A nanobody against a thioesterase-like protein

A glutamate on one of the target's helices stood out at this site. Glutamine, tyrosine and histidine side chains from the starting nanobody all hydrogen-bonded to it, while a nanobody aspartate sat close by with the same negative charge. The target was a fluoroacetyl-CoA-specific thioesterase-like domain-containing protein from Eubacteriales.

Target sequence: MEPGMTHTMSMTVEPQMTASSMKSGALAVFATPIMIAMMENVCMECVAPSLPEGQSTVGTLVNVTHEAPTPVGAEVRFSCTLREVDRRRLVFDVVAEDGMGVIGRGIHERFIVDSEKFEQKCRERGM

Starting nanobody: QVQLQESGGGSVQAGGSLRLSCVASGSSISDYQMDWYRQAPGKQRELVAGILIGGIRFYGDFVKGRFTISRDNAKNTVYLQMDSLKPEDTAVYYCAAVDKKILGLGKHYWGHGTQVTVSS

Structure prediction before any mutation:
């Protein structure tokens, strides 16, 4: 994997995906937590095919703005660009867009881990 | 650990339809994000569609409304309905289960793939 890699995916906003339905706000518009989840997902999937077997990434930073409301029924496109690879640290530029333009953007960071070792350390935490 | 078996591939003429199935064993698919990927000869594997644990569906740009992902938790099966098929859809199609339970860890479990061939 190398800087400059890109990935894109799209979804349609459904009634259960609104701020009011997610209890993250009072309005029936595309919920910020779902936008963030999809921003993470597009970044994760961008690099997953390039990882050796047994490796995965975990999210370590989300620094994004949600800049415009999107109604139920609208399509949202998520895109990312892998900006930096520093050993196991990955830095992405991420953008969400609807039919009217950019609705959110910012930075997402992920860290490459050995999947089984990471899971084992999580299970052992607090023991 | 979840194990995945794809089926439903085959040969079809352009404009036709196919329905792929991915049967899971060892775990419930309701606990995973489920994806379909494809890989054509000489190309990198690319996302076709996915469905999150909560049911949110997403698609690669090339799909353009032609494919639909769904799942049936009672049958522990994920489907890819492929309509309006084109020769450029010719590829091996892979099912994947993505375990995100720990800090969004995207651990992928891959199926073995099923061949789809679309002739003009």
């Amino acid at each position: 994997m190398e800087p400059g890699m890109t990935h894109t995916m799209s979804m349609t906003v459904e009634p259960q995906m609104t701020a009011s339905s997610m209890k993250s706000g009072a309005l029936a518009v595309f919920a910020t937590p779902i936008m963030i989840a999809m921003m993470e997902n597009v970044c994760m999937e961008c690099v997953a095919p390039s990882l050796p077997e047994g490796q995965s990434t975990v999210g370590t930073l989300v620094n994004v703005t949600h800049e415009a409301p999107t109604p139920v029924g609208a399509e949202v496109r998520f895109s990312c660009t892998l900006r930096e690879v520093d050993r196991r640290r990955l830095v992405f530029d991420v953008v969400a867009e609807d039919g009217m333009g950019v609705i959110g953007r910012g930075i997402h960071e992920r860290f490459i881990v050995d999947s089984e070792k990471f899971e084992q350390k999580c299970r052992e935490r607090g023991m | 650990q979840v194990q995945l078996q794809e089926s439903g591939g085959g040969s079809v003429q352009a404009g036709g339809s196919l329905r792929l199935s991915c049967v899971a064993s060892g775990s419930s698919i309701s606990d995973y994000q489920m994806d379909w990927y494809r890989q054509a000869p000489g190309k990198q594997r690319e996302l076709v569609a996915g469905i999150l644990i909560g049911g949110i569906r997403f698609y690669g740009d090339f799909v353009k409304g032609r494919f639909t992902i769904s799942r049936d938790n009672a049958k522990n099966t994920v489907y890819l309905q492929m309509d309006s098929l084109k020769p450029e859809d010719t590829a091996v199609y892979y099912c994947a289960a993505v375990d995100k339970k720990i800090l969004g860890l995207g651990k992928h479990y891959w199926g073995h793939g099923t061949q789809v061939t679309v002739s003009s």

Every structure here, and every verdict on whether binding rose, fell or held, came from computation rather than measurement. Residues are numbered sequentially along each chain, not by an antibody scheme.

1. Engineered into the starting design, the leucine 105 to valine substitution loosened predicted binding. In the CDR3 loop, Leu105 had rested against the target's Ser56, Val58, Phe118 and Glu119. The variant could not be placed reliably, but valine is shorter and probably failed to reach across that patch.

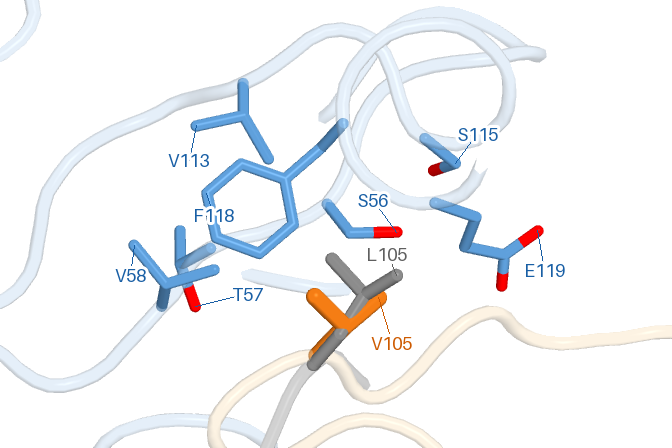
Leucine 105 to valine near target Val58 and Phe118, with the old side chain gray, the new one orange and target residues blue. The close-ups each come from a single predicted structure, whose polar contacts are dashed; only those that persist from model to model count as bonds in the text.

2. Honestly, the mutant with leucine 52 to glutamine and glycine 104 to methionine looked like a step backward in the predictions. Leu52 in CDR2 had only grazed target Met38 and Asn41, while the backbone of Gly104 in CDR3 had hydrogen-bonded to target Arg110. Methionine may have crowded the loop, but no dependable complex emerged, and neither substitution could be singled out.

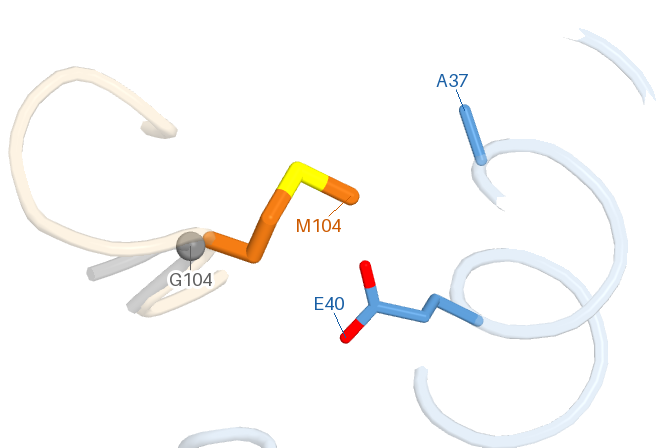
Glycine 104 to methionine, with target Ala37 and Glu40.

3. In the variant with arginine 57 to isoleucine and tyrosine 59 to asparagine, modelled recognition was far poorer than in the current lead. Within CDR2, Arg57 had formed a salt bridge with target Glu14, and Tyr59 had paired backbone to backbone with target Ser10. Isoleucine cannot supply that charge, although with the binding mode unresolved, its share of the loss stayed unknown.

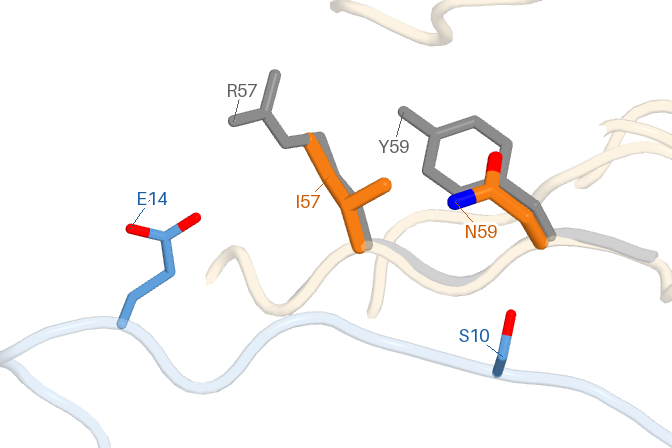
Arginine 57 to isoleucine and tyrosine 59 to asparagine, with target Ser10 and Glu14.

4. Against the current lead, the variant with glycine 104 to alanine and leucine 105 to isoleucine lost on predicted affinity. This stretch of CDR3 had met target Arg110 through its backbone, and target Val58 and Phe118 through the leucine. There was no trustworthy structure to inspect, but the loss from such modest changes suggested a fit sensitive to shape.

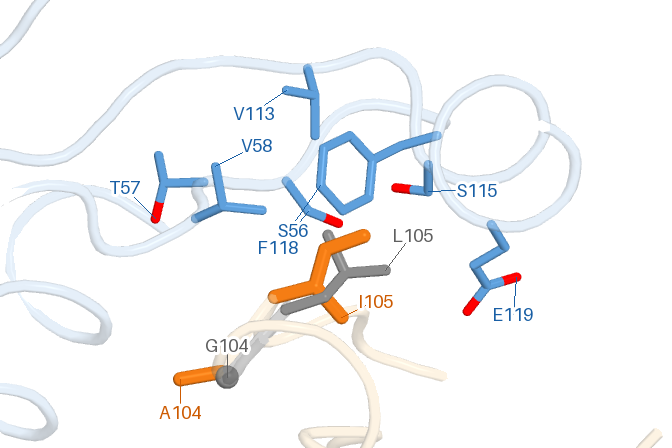
Glycine 104 to alanine and leucine 105 to isoleucine, with target Ser56, Val58 and Phe118.

5. Engineered into the current lead, phenylalanine 58 to asparagine and isoleucine 102 to proline greatly loosened computed binding. Phe58 in CDR2 had lain against target Met9 and Met38, and Ile102 in CDR3 against target Phe118, Glu119 and Cys122. The variant found no convincing placement, perhaps because hydrophobic packing suffered in both loops at once.

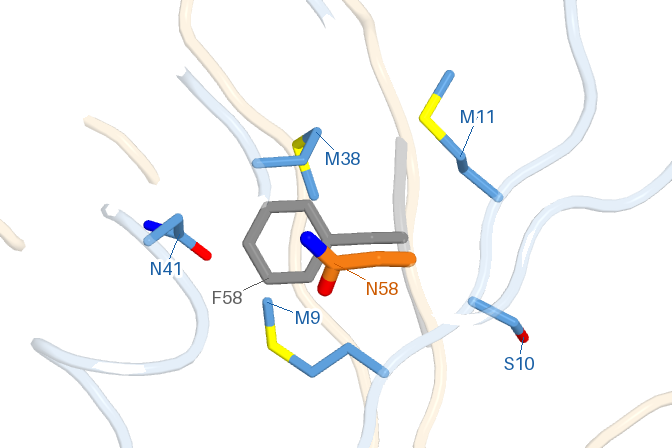
Phenylalanine 58 to asparagine, with target Met9, Met11 and Met38.

6. The mutant with phenylalanine 58 to leucine and lysine 107 to glycine honestly looked like a long step backward in predicted binding. Leucine removed the ring that had met the target's methionines. Glycine removed a CDR3 side chain that had touched target Ser115 and paired with target Glu119. Either loss could have mattered, and the modelled complex was too uncertain to say.

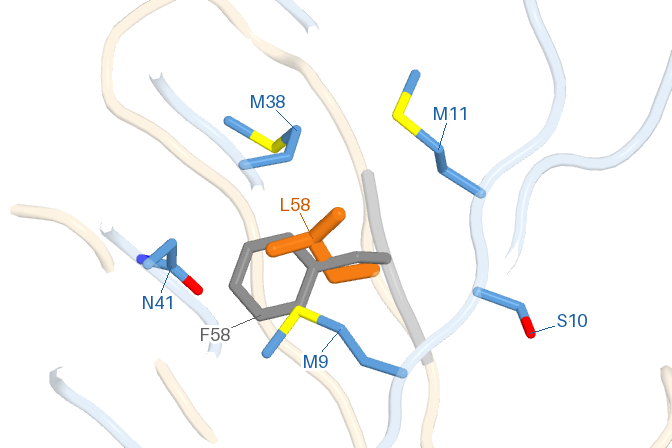
Phenylalanine 58 to leucine, with target Met9 and Met38.

7. In the variant with isoleucine 53 to arginine and isoleucine 102 to proline, predicted recognition was far poorer than in the current lead. Ile53 in CDR2 had made no lasting contact, whereas Ile102 had leaned on the target helix carrying Phe118 and Cys122. Proline, which restricts the backbone, had now appeared in two heavy losses without a reliable structure. That made it a suspect, though it was never tried alone.

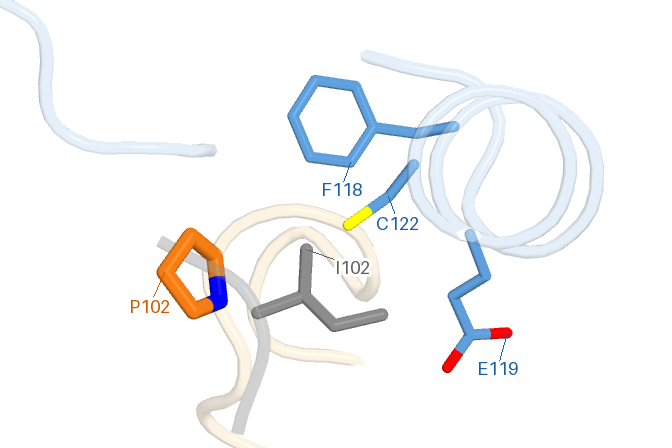
Isoleucine 102 to proline, laid onto the earlier design's pose, with target Phe118, Glu119 and Cys122.

8. Against the current lead, the glutamine 33 to leucine variant lost heavily on predicted affinity. Gln33 in CDR1 had hydrogen-bonded to target Asn41 and to Glu45, the glutamate we began with. Leucine has similar bulk, but its side chain cannot make those bonds. Its placement was uncertain, yet this lone substitution suggested that the spot needed a polar partner.

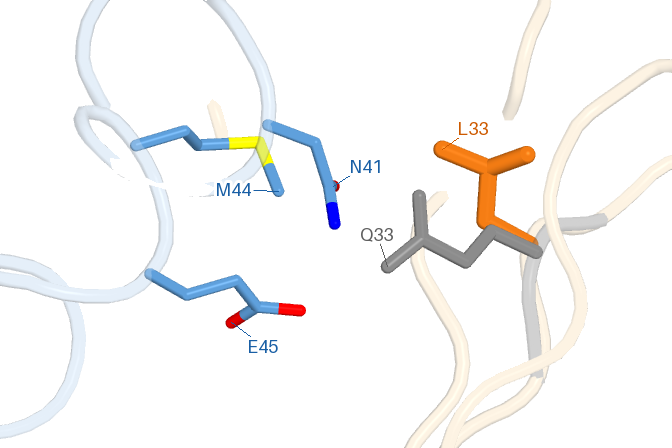
Glutamine 33 to leucine, laid onto the earlier design's pose, with target Asn41, Met44 and Glu45.

9. Engineered into the current lead, phenylalanine 58 to leucine and tyrosine 59 to histidine sharply loosened modelled binding. No clear arrangement emerged. Histidine could in principle have kept the backbone bond to target Ser10, so suspicion fell again on the ring lost from beside target Met9 and Met38, without clearing the histidine.

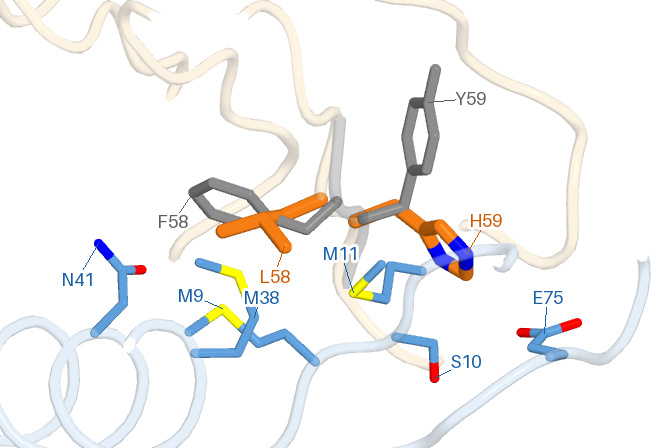
Phenylalanine 58 to leucine and tyrosine 59 to histidine, with target Met9, Ser10, Met38 and Glu75.

10. Honestly, the tyrosine 59 to arginine mutant looked like an improvement in predicted binding. Arginine kept the backbone bond to target Ser10, lay along target Ser10 and Met11, hydrogen-bonded to target Thr12 and formed a salt bridge with target Glu75. A long, positive side chain apparently reached partners that tyrosine had left unused. Elsewhere, binder His108 gained target Met44, and binder Leu47 left target His7. This became the current lead.

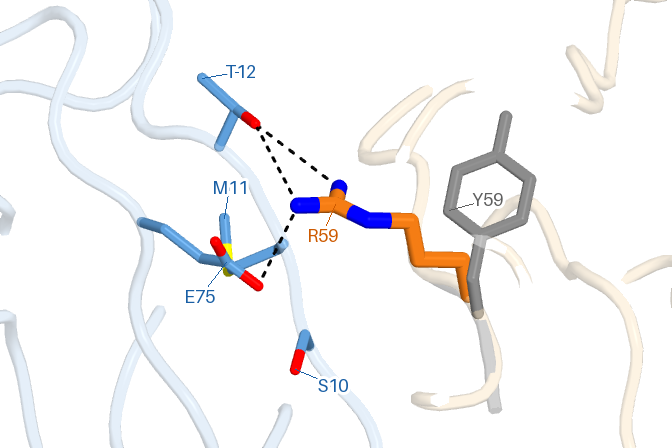
Tyrosine 59 to arginine, with target Ser10, Met11, Thr12 and Glu75.

11. In the variant with phenylalanine 58 to leucine and lysine 107 to arginine, computed recognition was far poorer than in the new lead. Arginine preserved the charge that had faced target Glu119, while leucine again gave up the aromatic contact with target Met9 and Met38. The latter seemed the likelier cause, but no credible complex was available to confirm it.

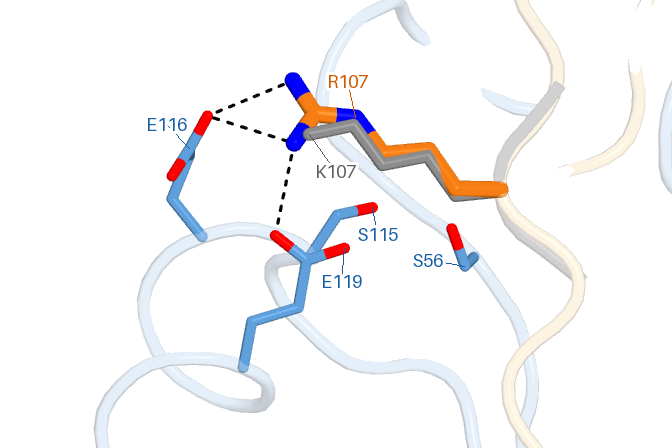
Lysine 107 to arginine, with target Ser115, Glu116 and Glu119.

12. Against the current lead, the variant with arginine 59 to tyrosine and leucine 103 to glycine lost on predicted affinity. Tyrosine kept only the backbone bond to target Ser10, surrendering the bridge to target Glu75. In this lead, CDR3's Leu103 had pressed on target Val58 and Phe118 and paired with the backbone of target Gly59, whereas glycine merely brushed the first two. Undoing the earlier gain may have been enough to explain the result.

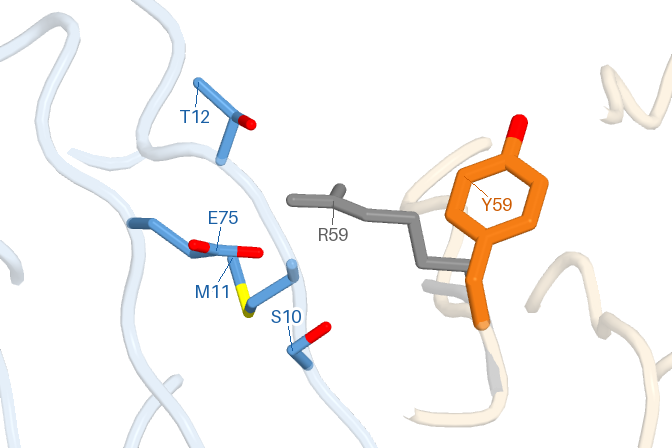
Arginine 59 to tyrosine, with target Ser10, Thr12 and Glu75.

13. Engineered into the current lead, leucine 105 to phenylalanine and lysine 107 to arginine greatly tightened predicted binding. The ring kept leucine's contacts with target Ser56, Val58 and Glu119 and extended to target Val113, Ser115 and Phe118. Arg107 bridged to target Glu116 as well as Glu119. Fuller packing and broader charge pairing could both have helped. Among other shifts, binder Gly104 gained a backbone bond to target Gly59, and binder Arg57 lost its bridge to target Glu14. Both substitutions were carried forward.

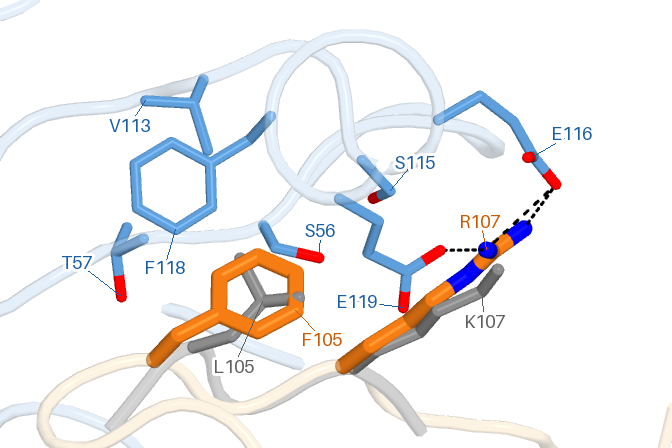
Leucine 105 to phenylalanine and lysine 107 to arginine, with target Val113, Glu116, Phe118 and Glu119.

14. Frankly, the mutant with aspartate 35 to arginine and arginine 107 to histidine looked like a large step backward in the modelling. Asp35 in CDR1 had sat near target Glu45, so reversing its charge might have helped, but arginine may have been too bulky there. Histidine, shorter and mostly neutral, was unlikely to keep the bridges to target Glu116 and Glu119. Without a settled structure, both explanations remained open.

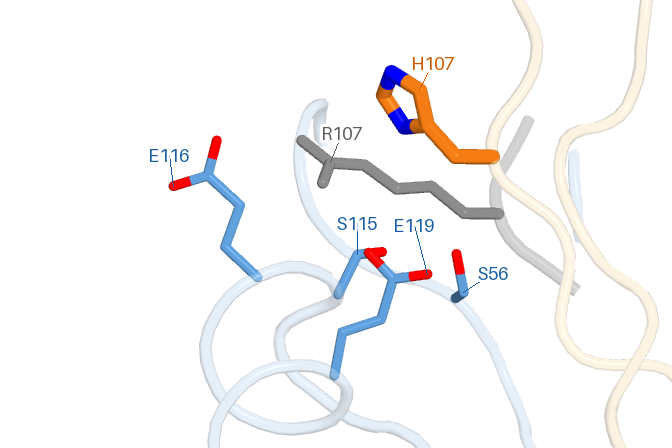
Arginine 107 to histidine, with target Ser115, Glu116 and Glu119.

15. In the variant with isoleucine 102 to valine and glycine 106 to tyrosine, predicted recognition was far poorer than in the current lead. Valine kept target Phe118 and Cys122 but lost Glu119. Tyr106 retained glycine's backbone bond to target Thr57 and added contacts with target Glu40, Met44 and Ser56. Meanwhile, binder Val98 came off target Met44, and binder His108 off target Ala48. The tyrosine may have displaced its CDR3 neighbours, but the contacts did not fully explain so large a loss.

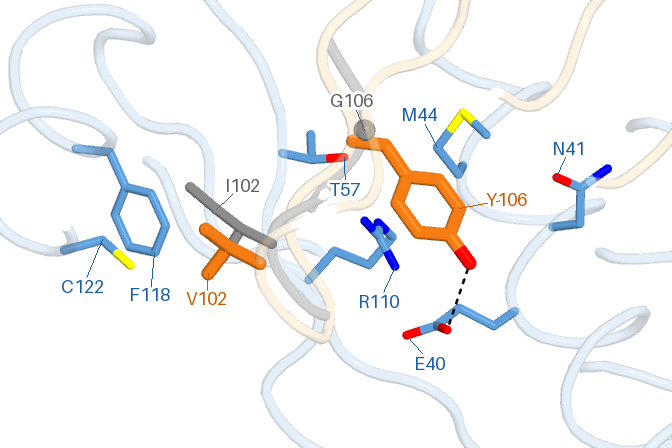
Glycine 106 to tyrosine and isoleucine 102 to valine, with target Glu40, Met44, Thr57 and Phe118.

16. Against the current lead, the phenylalanine 58 to leucine variant lost on computed affinity. Leucine still touched target Met9 but no longer Met38, which binder Leu52 now met. Binder Leu47, Ile56 and Asp61 also lost contacts, with target Met9, Ile34 and Ser10 respectively. With the substitution isolated, the ring appeared both to span the methionines and to steady its surroundings.

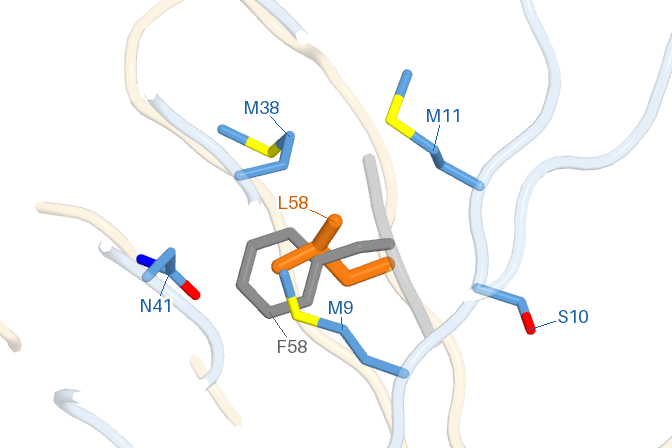
Phenylalanine 58 to leucine, with target Met9, Ser10 and Met38.

17. Engineered into the current lead, leucine 103 to arginine and phenylalanine 105 to tyrosine tightened predicted binding. Position 103 only skimmed target Val58, before and after. Tyr105 kept most of the ring's packing, gave up target Ser115 and added a hydrogen bond to target Glu119. That bond offered a plausible explanation, although a contribution from the arginine could not be excluded. Both substitutions were kept.

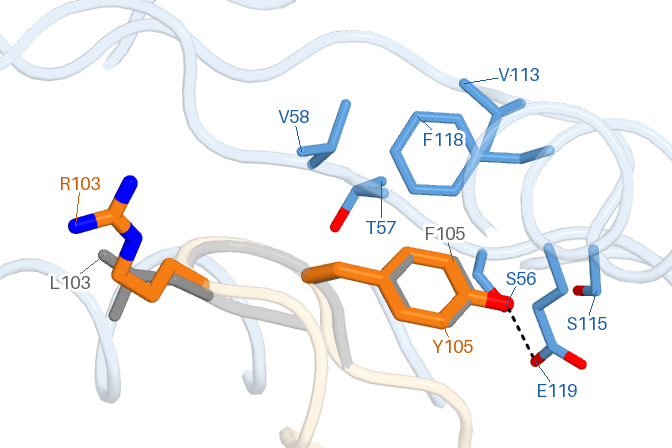
Phenylalanine 105 to tyrosine and leucine 103 to arginine, with target Val58, Phe118 and Glu119.

18. Honestly, the mutant with aspartate 35 to asparagine and tyrosine 105 to phenylalanine looked like a wash in the predictions. Asn35 replaced the like-charge encounter with a hydrogen bond to target Glu45. Phe105 regained target Ser115 but lost the hydrogen bond to target Glu119, and binder Lys100 let go of target Asn41 and Met44. Gains and losses may have cancelled, and the current lead stayed.

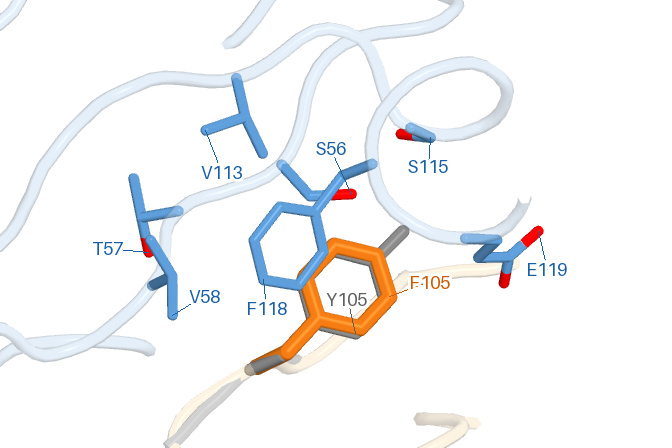
Tyrosine 105 to phenylalanine, with target Ser115, Phe118 and Glu119.

The best design was therefore the one from round 17. It carried tyrosine 59 to arginine, leucine 103 to arginine, leucine 105 to tyrosine and lysine 107 to arginine. Its predicted binding was far better than that of the start, and its interface was modelled with confidence.

Final nanobody: QVQLQESGGGSVQAGGSLRLSCVASGSSISDYQMDWYRQAPGKQRELVAGILIGGIRFRGDFVKGRFTISRDNAKNTVYLQMDSLKPEDTAVYYCAAVDKKIRGYGRHYWGHGTQVTVSS

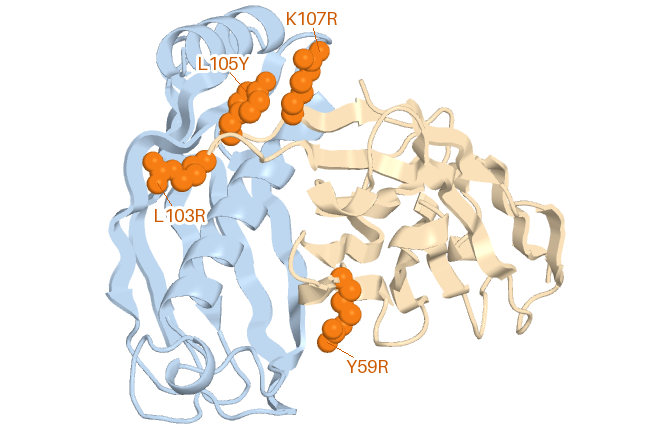
The whole final complex, with the target pale blue, the binder pale orange and the side chains that differ from the start as orange spheres.

So what did this target want? In CDR3, the predictions favored an aromatic ring at 105 against target Val58, Val113 and Phe118, together with arginine at 107 facing target Glu116 and Glu119. In CDR2, they favored phenylalanine at 58 across target Met9 and Met38, and arginine at 59 reaching target Glu75. In CDR1, they favored the hydrogen-bonding glutamine at 33 beside target Asn41 and Glu45.

They disfavored leucine at binder positions 33 and 58, and valine at 105. On the weaker evidence of paired substitutions, they also favored keeping the binder's Ile102, leaving glycine at 104 and 106, where the backbone bonded to a target strand, and avoiding arginine at 35.